A tryptophan in a loop, flanked by a proline and a second tryptophan, was the most distinctive residue of the site on this target, a cyanovirin-N domain-containing protein from Fusarium. The binder was a nanobody (VHH) of 126 residues.

Target sequence: MMKRIAVFICLLGSTAAAIDRSCVDIKFDSSTNTLSGRCLPYDNSGYLPTALDLDRCFGYDGKELTPDGKNFSDSCNNCRMFTAPDPWWGGKIYWLGCTCDGKAEEATAPIEAAVAHEYVHNENGVLVC

Starting nanobody: EVQLVESGGGLVQPGGSLRLSCAASGRTISTFILAWYRQAPGKGRELVAGIYHNGYTPYADSVKGRFTISRDNAKNTLYLQMNSLRPEDTAVYYCVAKLIVVEDPNAPEGTMISYWGQGTLVTVSS

Predicted starting complex, target first:
């Protein structure tokens, strides 16, 4: 008959795609552009604290934040983290938004994505890009 | 609001090529995350290829190396070049434009809004 079990994992809601489904307490420090959290290593021994300077992960090409670039903070400020759907899967993921080159419209990019390793992910308890 | 119109579908033999076009009007395509989806008879819709604001282009495994998504901002048009076509590529192909809308800063959560074209049929058979 009906299954109300298998889909409920997505219904834990705000954690749907939270960095490979293996991190908790994800936070963004706008003064340092640092992403932090606690992530599971491969052996599942417990959540490990980790932090990642997003300047290592994103650049700015004059129009968009670029997840295969670096040093976006040279052009961008007033950055924030927000949640919005993954473009492919629809579950909530973390996004970066910044004011860049003094433009009125915020530049945005996904911090994480289910199908692209160029985005931030958990590698054995460490946030990397 | 954006309107999307696909063209370029048709009948082609296995191993052949087609180029699909998606002409956008109302808004510039540089505003959107863009994608091609397809729906084979009796099946659900599936992602074929996407193109992010920054030009990054993920592909479904079944089409990697054979299909290329691209855009021309000056012509406000999205493309899908399909090479080495197989019978299993037979489907209606849809152009999709996706936009993140961000709500109140006090509860910052974005919503994905999607605009779909009417579809163009691609049939691959001998």

Nothing was measured experimentally; all structures and binding effects were computed predictions. Numbering ran sequentially along each chain and did not follow an antibody scheme. Every change was made in the binder, and each variant was compared with the baseline, the best design up to that point.

## Variant 1: G50D+H53Y

Both changes lay in CDR2. The starting design could not be placed reliably on the target, so the partners of G50 and H53 were unknown. The variant ranked lower and was dropped. Its placement was also uncertain, leaving no contacts to explain the result.

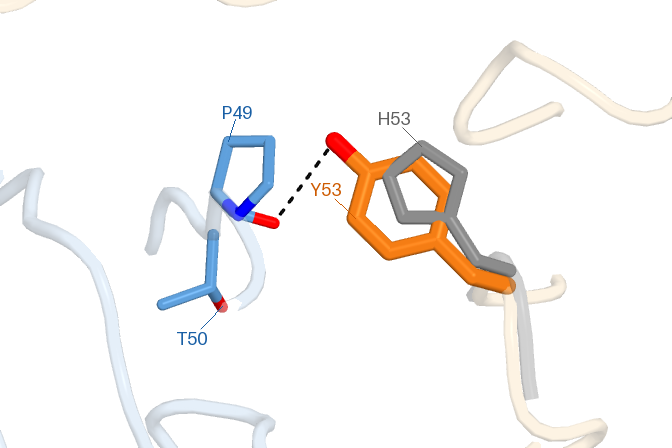
H53Y near target P49 and T50, with the old binder laid onto the new pose, the old side chain in gray, the new one in orange and target residues in blue. The close-ups each come from a single predicted structure, whose polar contacts are dashed; a bond that most other predictions lack is treated as absent in the text.

## Variant 2: P108K+G110F

Two large side chains replaced a proline and a glycine in CDR3, neither with assignable contacts. Predicted affinity decreased, and the start remained the baseline. No dependable pose emerged. Proline and glycine often shape turns, so the loop may have been disturbed.

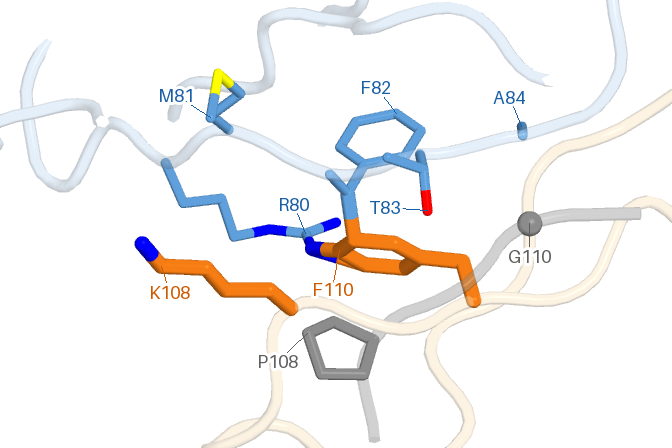
P108K+G110F beside target R80, M81, F82, T83 and A84.

## Variant 3: T31S+I100L

These conservative changes fell in CDR1 and CDR3, where the old contacts were again undefined. The variant ranked higher and became the baseline.

The binder now had a well-defined pose, with L100 against target F82, W95 and T108, while S31 made no consistent contact. Leucine branches farther from the backbone than isoleucine and may have fitted this largely aromatic patch better, although the two changes were not tested separately.

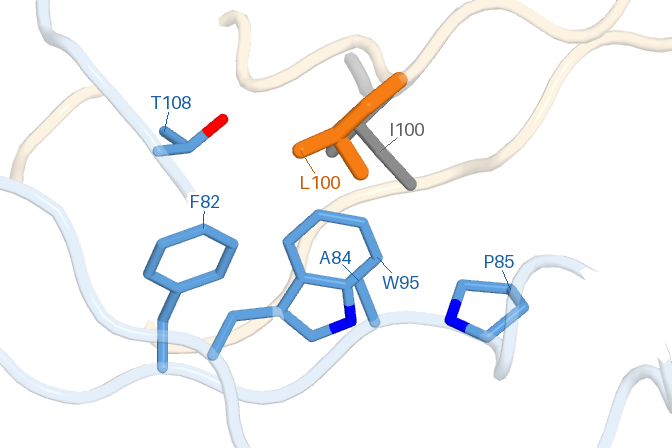
I100L among target F82, A84, P85, W95 and T108.

## Variant 4: Y52N+Y56K

In CDR2, Y52 had rested on target W88, W95 and P110 and hydrogen-bonded to the target T108 backbone. Binder Y56 had contacted target A116, E118 and Y119, with a hydrogen bond to E118. Replacing both left predicted affinity about the same, and the baseline stood.

N52 kept only target W88. K56 lay against target Y119 and formed a salt bridge with target D68, while binder H53 lost its hydrogen bond to target E64. The new charge pair may have offset the lost contacts.

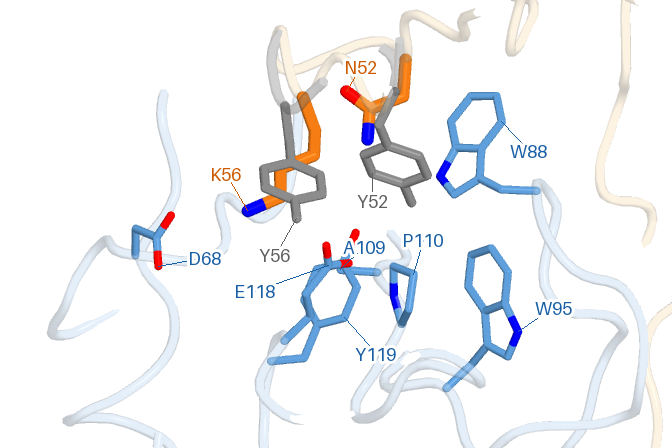
Y52N+Y56K with target D68, W88, W95, P110, E118 and Y119.

## Variant 5: G110N+T111V

G110 in CDR3 had shared a main-chain hydrogen bond with target T83, and its neighbor T111 had only grazed target P85. This variant was a poorer predicted binder and was set aside.

N110 contacted target F82 and A84 and bonded to the T83 backbone, while V111 stayed peripheral. However, binder P108 lost its main-chain pairing with target T83, and binder A107 and H53 lost their hydrogen bonds to target R80 and E64, respectively. A side chain at position 110 probably shifted CDR3 along the target strand.

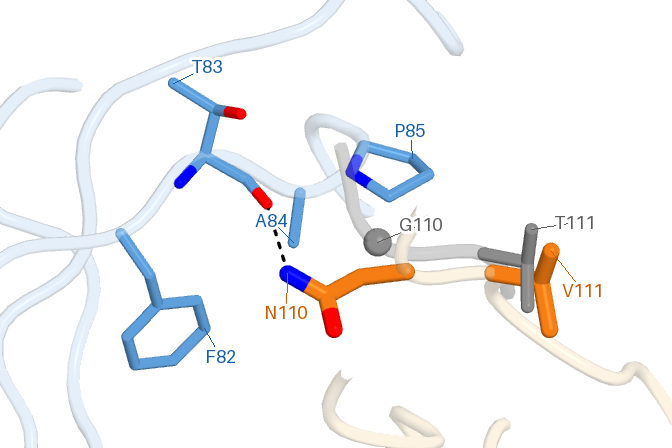
G110N+T111V near target F82, T83, A84 and P85, with the old binder laid onto the new pose.

## Variant 6: Y56R+T111N

Arginine replaced the CDR2 tyrosine that touched target A116, E118 and Y119, and asparagine replaced the CDR3 threonine at the edge of target P85. The ranking was essentially unchanged, so neither was kept.

R56 formed a salt bridge with target D68, lay against target E118 and bonded to its backbone. N111 hardly engaged the target. Position 56 appeared to have traded one workable set of contacts for another.

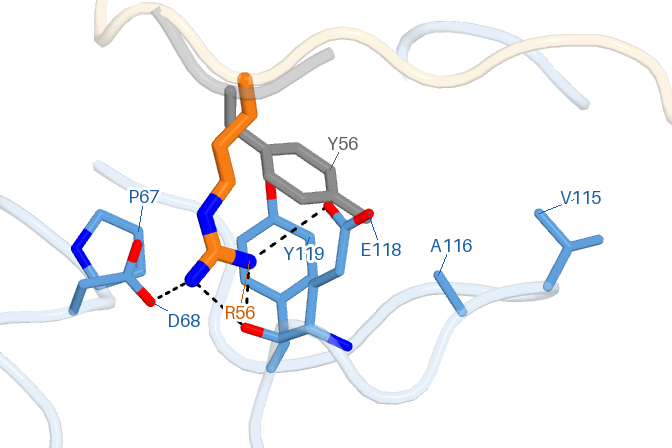
Y56R with target P67, D68, A116, E118 and Y119.

## Variant 7: N54S+L100I

N54 in CDR2 had contacted target E64, including through a backbone hydrogen bond. L100 in CDR3 had sat on target F82, W95 and T108. Predicted affinity decreased, and the baseline was retained.

S54 touched target P67 instead. I100 kept target F82 and W95 but exchanged T108 for A84. Binder H53 and Y56 lost their hydrogen bonds to target E64 and E118, and binder K98 left target P87. Together with variant 3, this suggested a preference for leucine at position 100, though N54S may also have contributed.

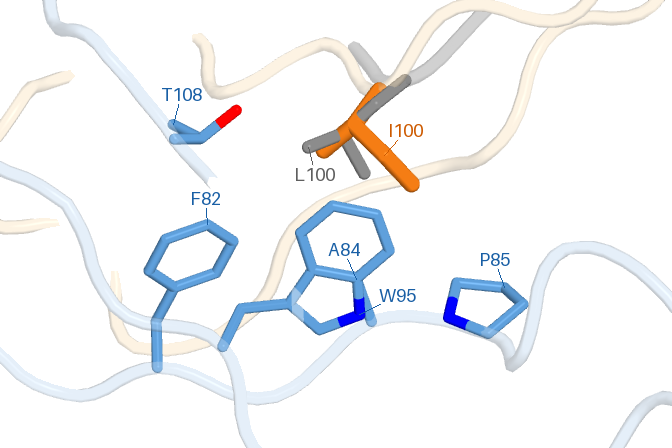
L100I among target F82, A84, P85, W95 and T108.

## Variant 8: I33F+P108F

I33 in CDR1 had leaned on target P87 and W88, and P108 in CDR3 had held target T83 through backbone hydrogen bonds. With phenylalanine at both positions, the variant ranked about level with the baseline and was not adopted.

Both new residues kept the same partners, although binder Y56 lost its hydrogen bond to target E118. Position 108 interacted through its backbone, which plausibly explained why phenylalanine was tolerated there.

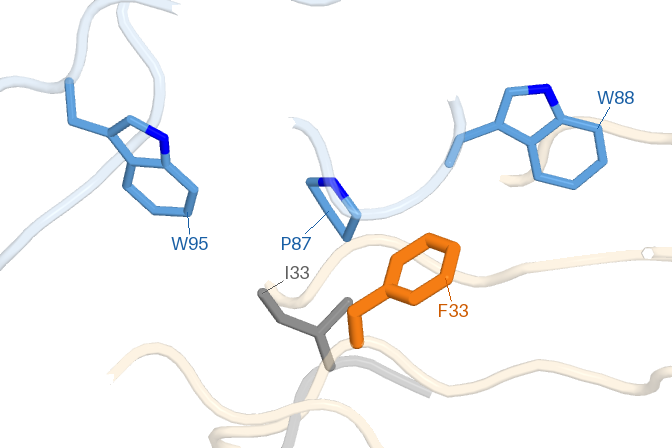
I33F beside target P87, W88 and W95.

## Variant 9: L100Q+A107V

Within CDR3, L100 had covered target F82, W95 and T108, and the backbone of binder A107 had bonded to target R80. Predicted affinity decreased sharply, and both changes were discarded.

The binder could no longer be positioned with confidence. A polar amide facing two aromatic rings was a likely cause, since it would give up water without finding good hydrogen-bond partners. The branched V107 could also have distorted the loop.

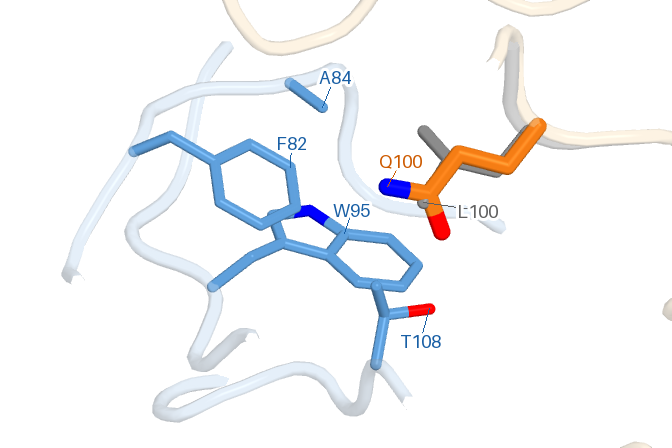
L100Q near target F82, A84, W95 and T108, with the variant laid onto the earlier design's pose.

## Variant 10: Y52I+Y56P

Smaller nonpolar residues replaced the two CDR2 tyrosines. Y52 had engaged target W88, W95, P110 and the T108 backbone, and Y56 had engaged target A116, E118 and Y119. The result was a better predicted binder, and both changes joined T31S+I100L in the baseline.

I52 rested on target W88 and P110, and P56 on target E118 and Y119. Binder N54 gained a hydrogen bond to target D61 and contact with T66. Binder H53 lost its bond to target E64, and binder M112 left target P87. The contacts alone did not explain the gain; proline may have stiffened CDR2 in a suitable shape.

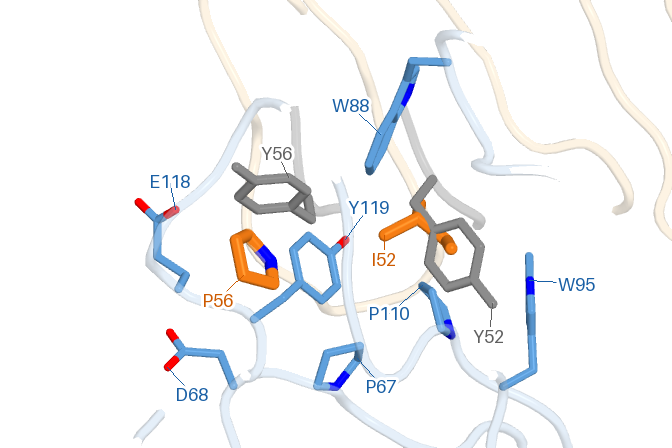
Y52I+Y56P with target W88, W95, P110, E118 and Y119.

## Variant 11: A107S+G110D

These CDR3 positions had both used their backbones, A107 to bond with target R80 and G110 with target T83. The variant ranked below the baseline and went no further.

S107 had no stable partner, and D110 touched target A84 without the bond to T83. Binder P105 and P108 lost backbone bonds to target R80 and T83, and binder L100 lost contact with target T108. As in variant 5, replacing the glycine seemed to loosen the surrounding loop.

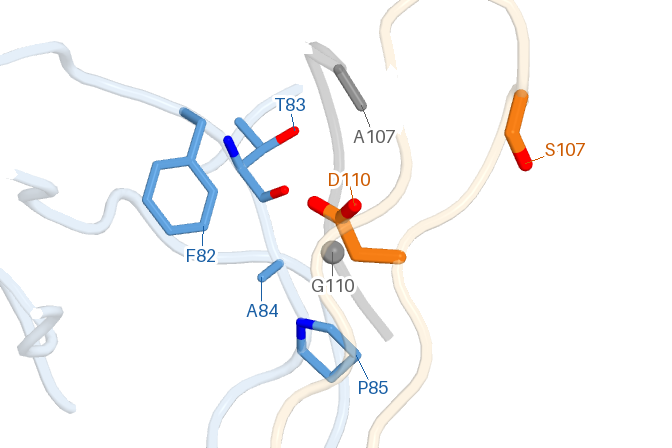
A107S+G110D beside target F82, T83, A84 and P85.

## Variant 12: N54P+T111Q

N54 in CDR2 had bonded to target D61 and touched T66, while T111 in CDR3 had brushed target P85. Predicted affinity held roughly steady, and the baseline stayed in place.

P54 lay against target E64, T66 and P67, Q111 remained marginal, and binder M112 regained target P87. Added packing may have compensated for the missing hydrogen bond.

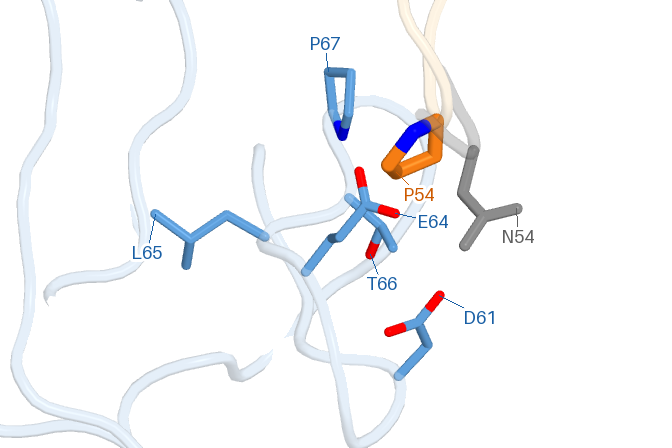
N54P with target D61, E64, L65, T66 and P67.

## Variant 13: I52Y+P58I

In CDR2, I52 had contacted target W88 and P110, and P58 had contacted target W88 and V115. This variant ranked far higher and became the baseline.

Y52 packed against target P87, W88 and P110 and hydrogen-bonded to W88, which binder I58 also touched. Binder H53 moved from target E64 to bond with both the backbone and side chain of target T108. Binder N54 gave up its bond to target D61 and met E64, and binder Y37 lost its bond to the target W88 backbone.

Tyrosine had occupied position 52 in earlier baselines, so context probably mattered. Alongside P56 and I58, it may have found a better fit around the target tryptophan.

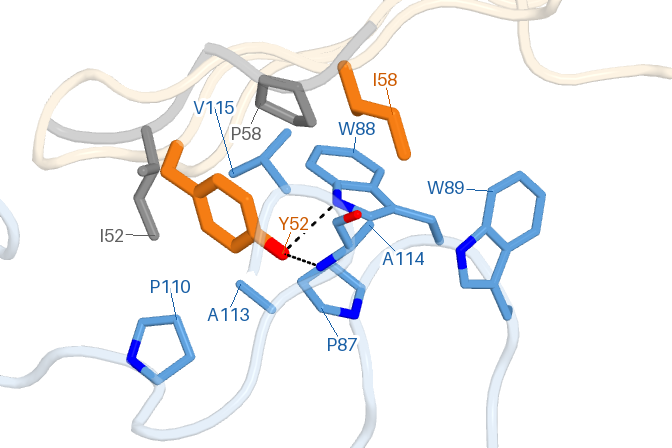
I52Y+P58I with target P87, W88, W89, P110 and V115.

## Variant 14: A35W+N54V

A35 in CDR1 had only just reached target W88. N54 in CDR2 had rested on target E64 and bonded to the L65 backbone. The variant was a far poorer predicted binder and was dropped.

W35 pressed against target P87 and W88, but binder I33 lost its packing on W88 and binder Y52 its hydrogen bond to it. V54 kept target E64 without the L65 bond, and binder H53 swung toward E64, losing a bond to target T108. The bulky indole probably crowded an occupied space, though removing the amide at position 54 may also have been costly.

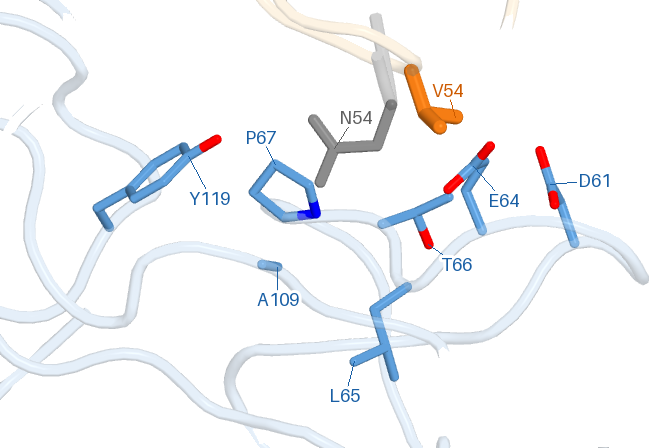
N54V near target D61, E64, L65, T66 and P67.

## Variant 15: S30Y+G110D

S30 in CDR1 had skimmed target K63 and E64, and G110 in CDR3 had paired with the target T83 backbone. Predicted affinity decreased, so neither change was carried forward.

Y30 reached target K63, and D110 lay on target F82 without the bond to T83. Binder P108 again lost its main-chain pairing with target T83, binder V102 left target F82, and binder H53 lost a bond to target T108. The recurring disruption suggested little room for a side chain at position 110.

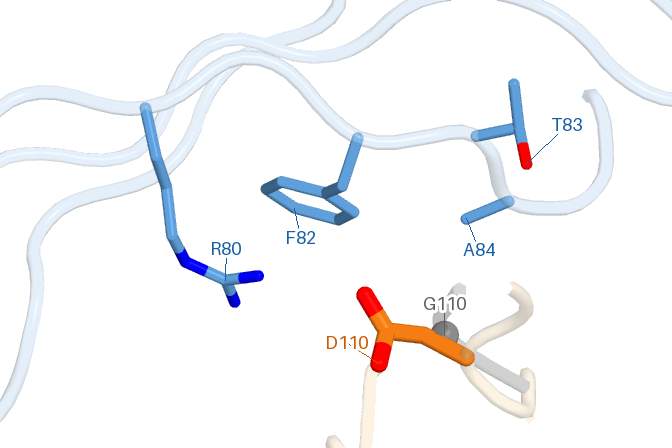
G110D beside target R80, F82, T83 and A84.

## The best design and what the predictions favored

Variant 13 was the best overall and ranked far higher than the start. It carried T31S+Y56P+P58I+I100L, with position 52 back at its original tyrosine.

Final nanobody: EVQLVESGGGLVQPGGSLRLSCAASGRTISSFILAWYRQAPGKGRELVAGIYHNGPTIYADSVKGRFTISRDNAKNTLYLQMNSLRPEDTAVYYCVAKLLVVEDPNAPEGTMISYWGQGTLVTVSS

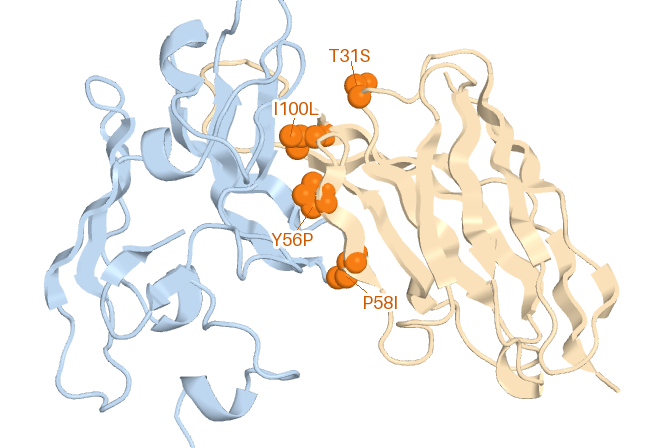
The whole final complex, with the target in pale blue, the binder in pale orange and side chains that differ from the start as orange spheres.

The predictions favored nonpolar and aromatic side chains around target W88, supplied by binder I33, Y52, I58 and framework L47, with Y52 adding a hydrogen bond. Nearby, the polar H53 and N54 bonded to target T108 and the L65 backbone, and the compact P56 rested on target P67 and Y119.

In CDR3, they favored leucine at position 100 against target F82, W95 and T108, supported by the hydrophobic V102 on target F82 and M112 on target P85, P87 and W95. Backbone hydrogen bonds linked binder P105 to target R80, and binder P108 and G110 to target T83, while binder E109 formed a salt bridge with target K92. Position 111 made little contact.

The predictions argued against any of the side chains tried at binder position 110, glutamine or isoleucine at 100, and a bulky residue at 35. Because every change was tested in a pair, these preferences remained inferences, best supported where the pattern recurred, as with glycine at 110 and leucine at 100.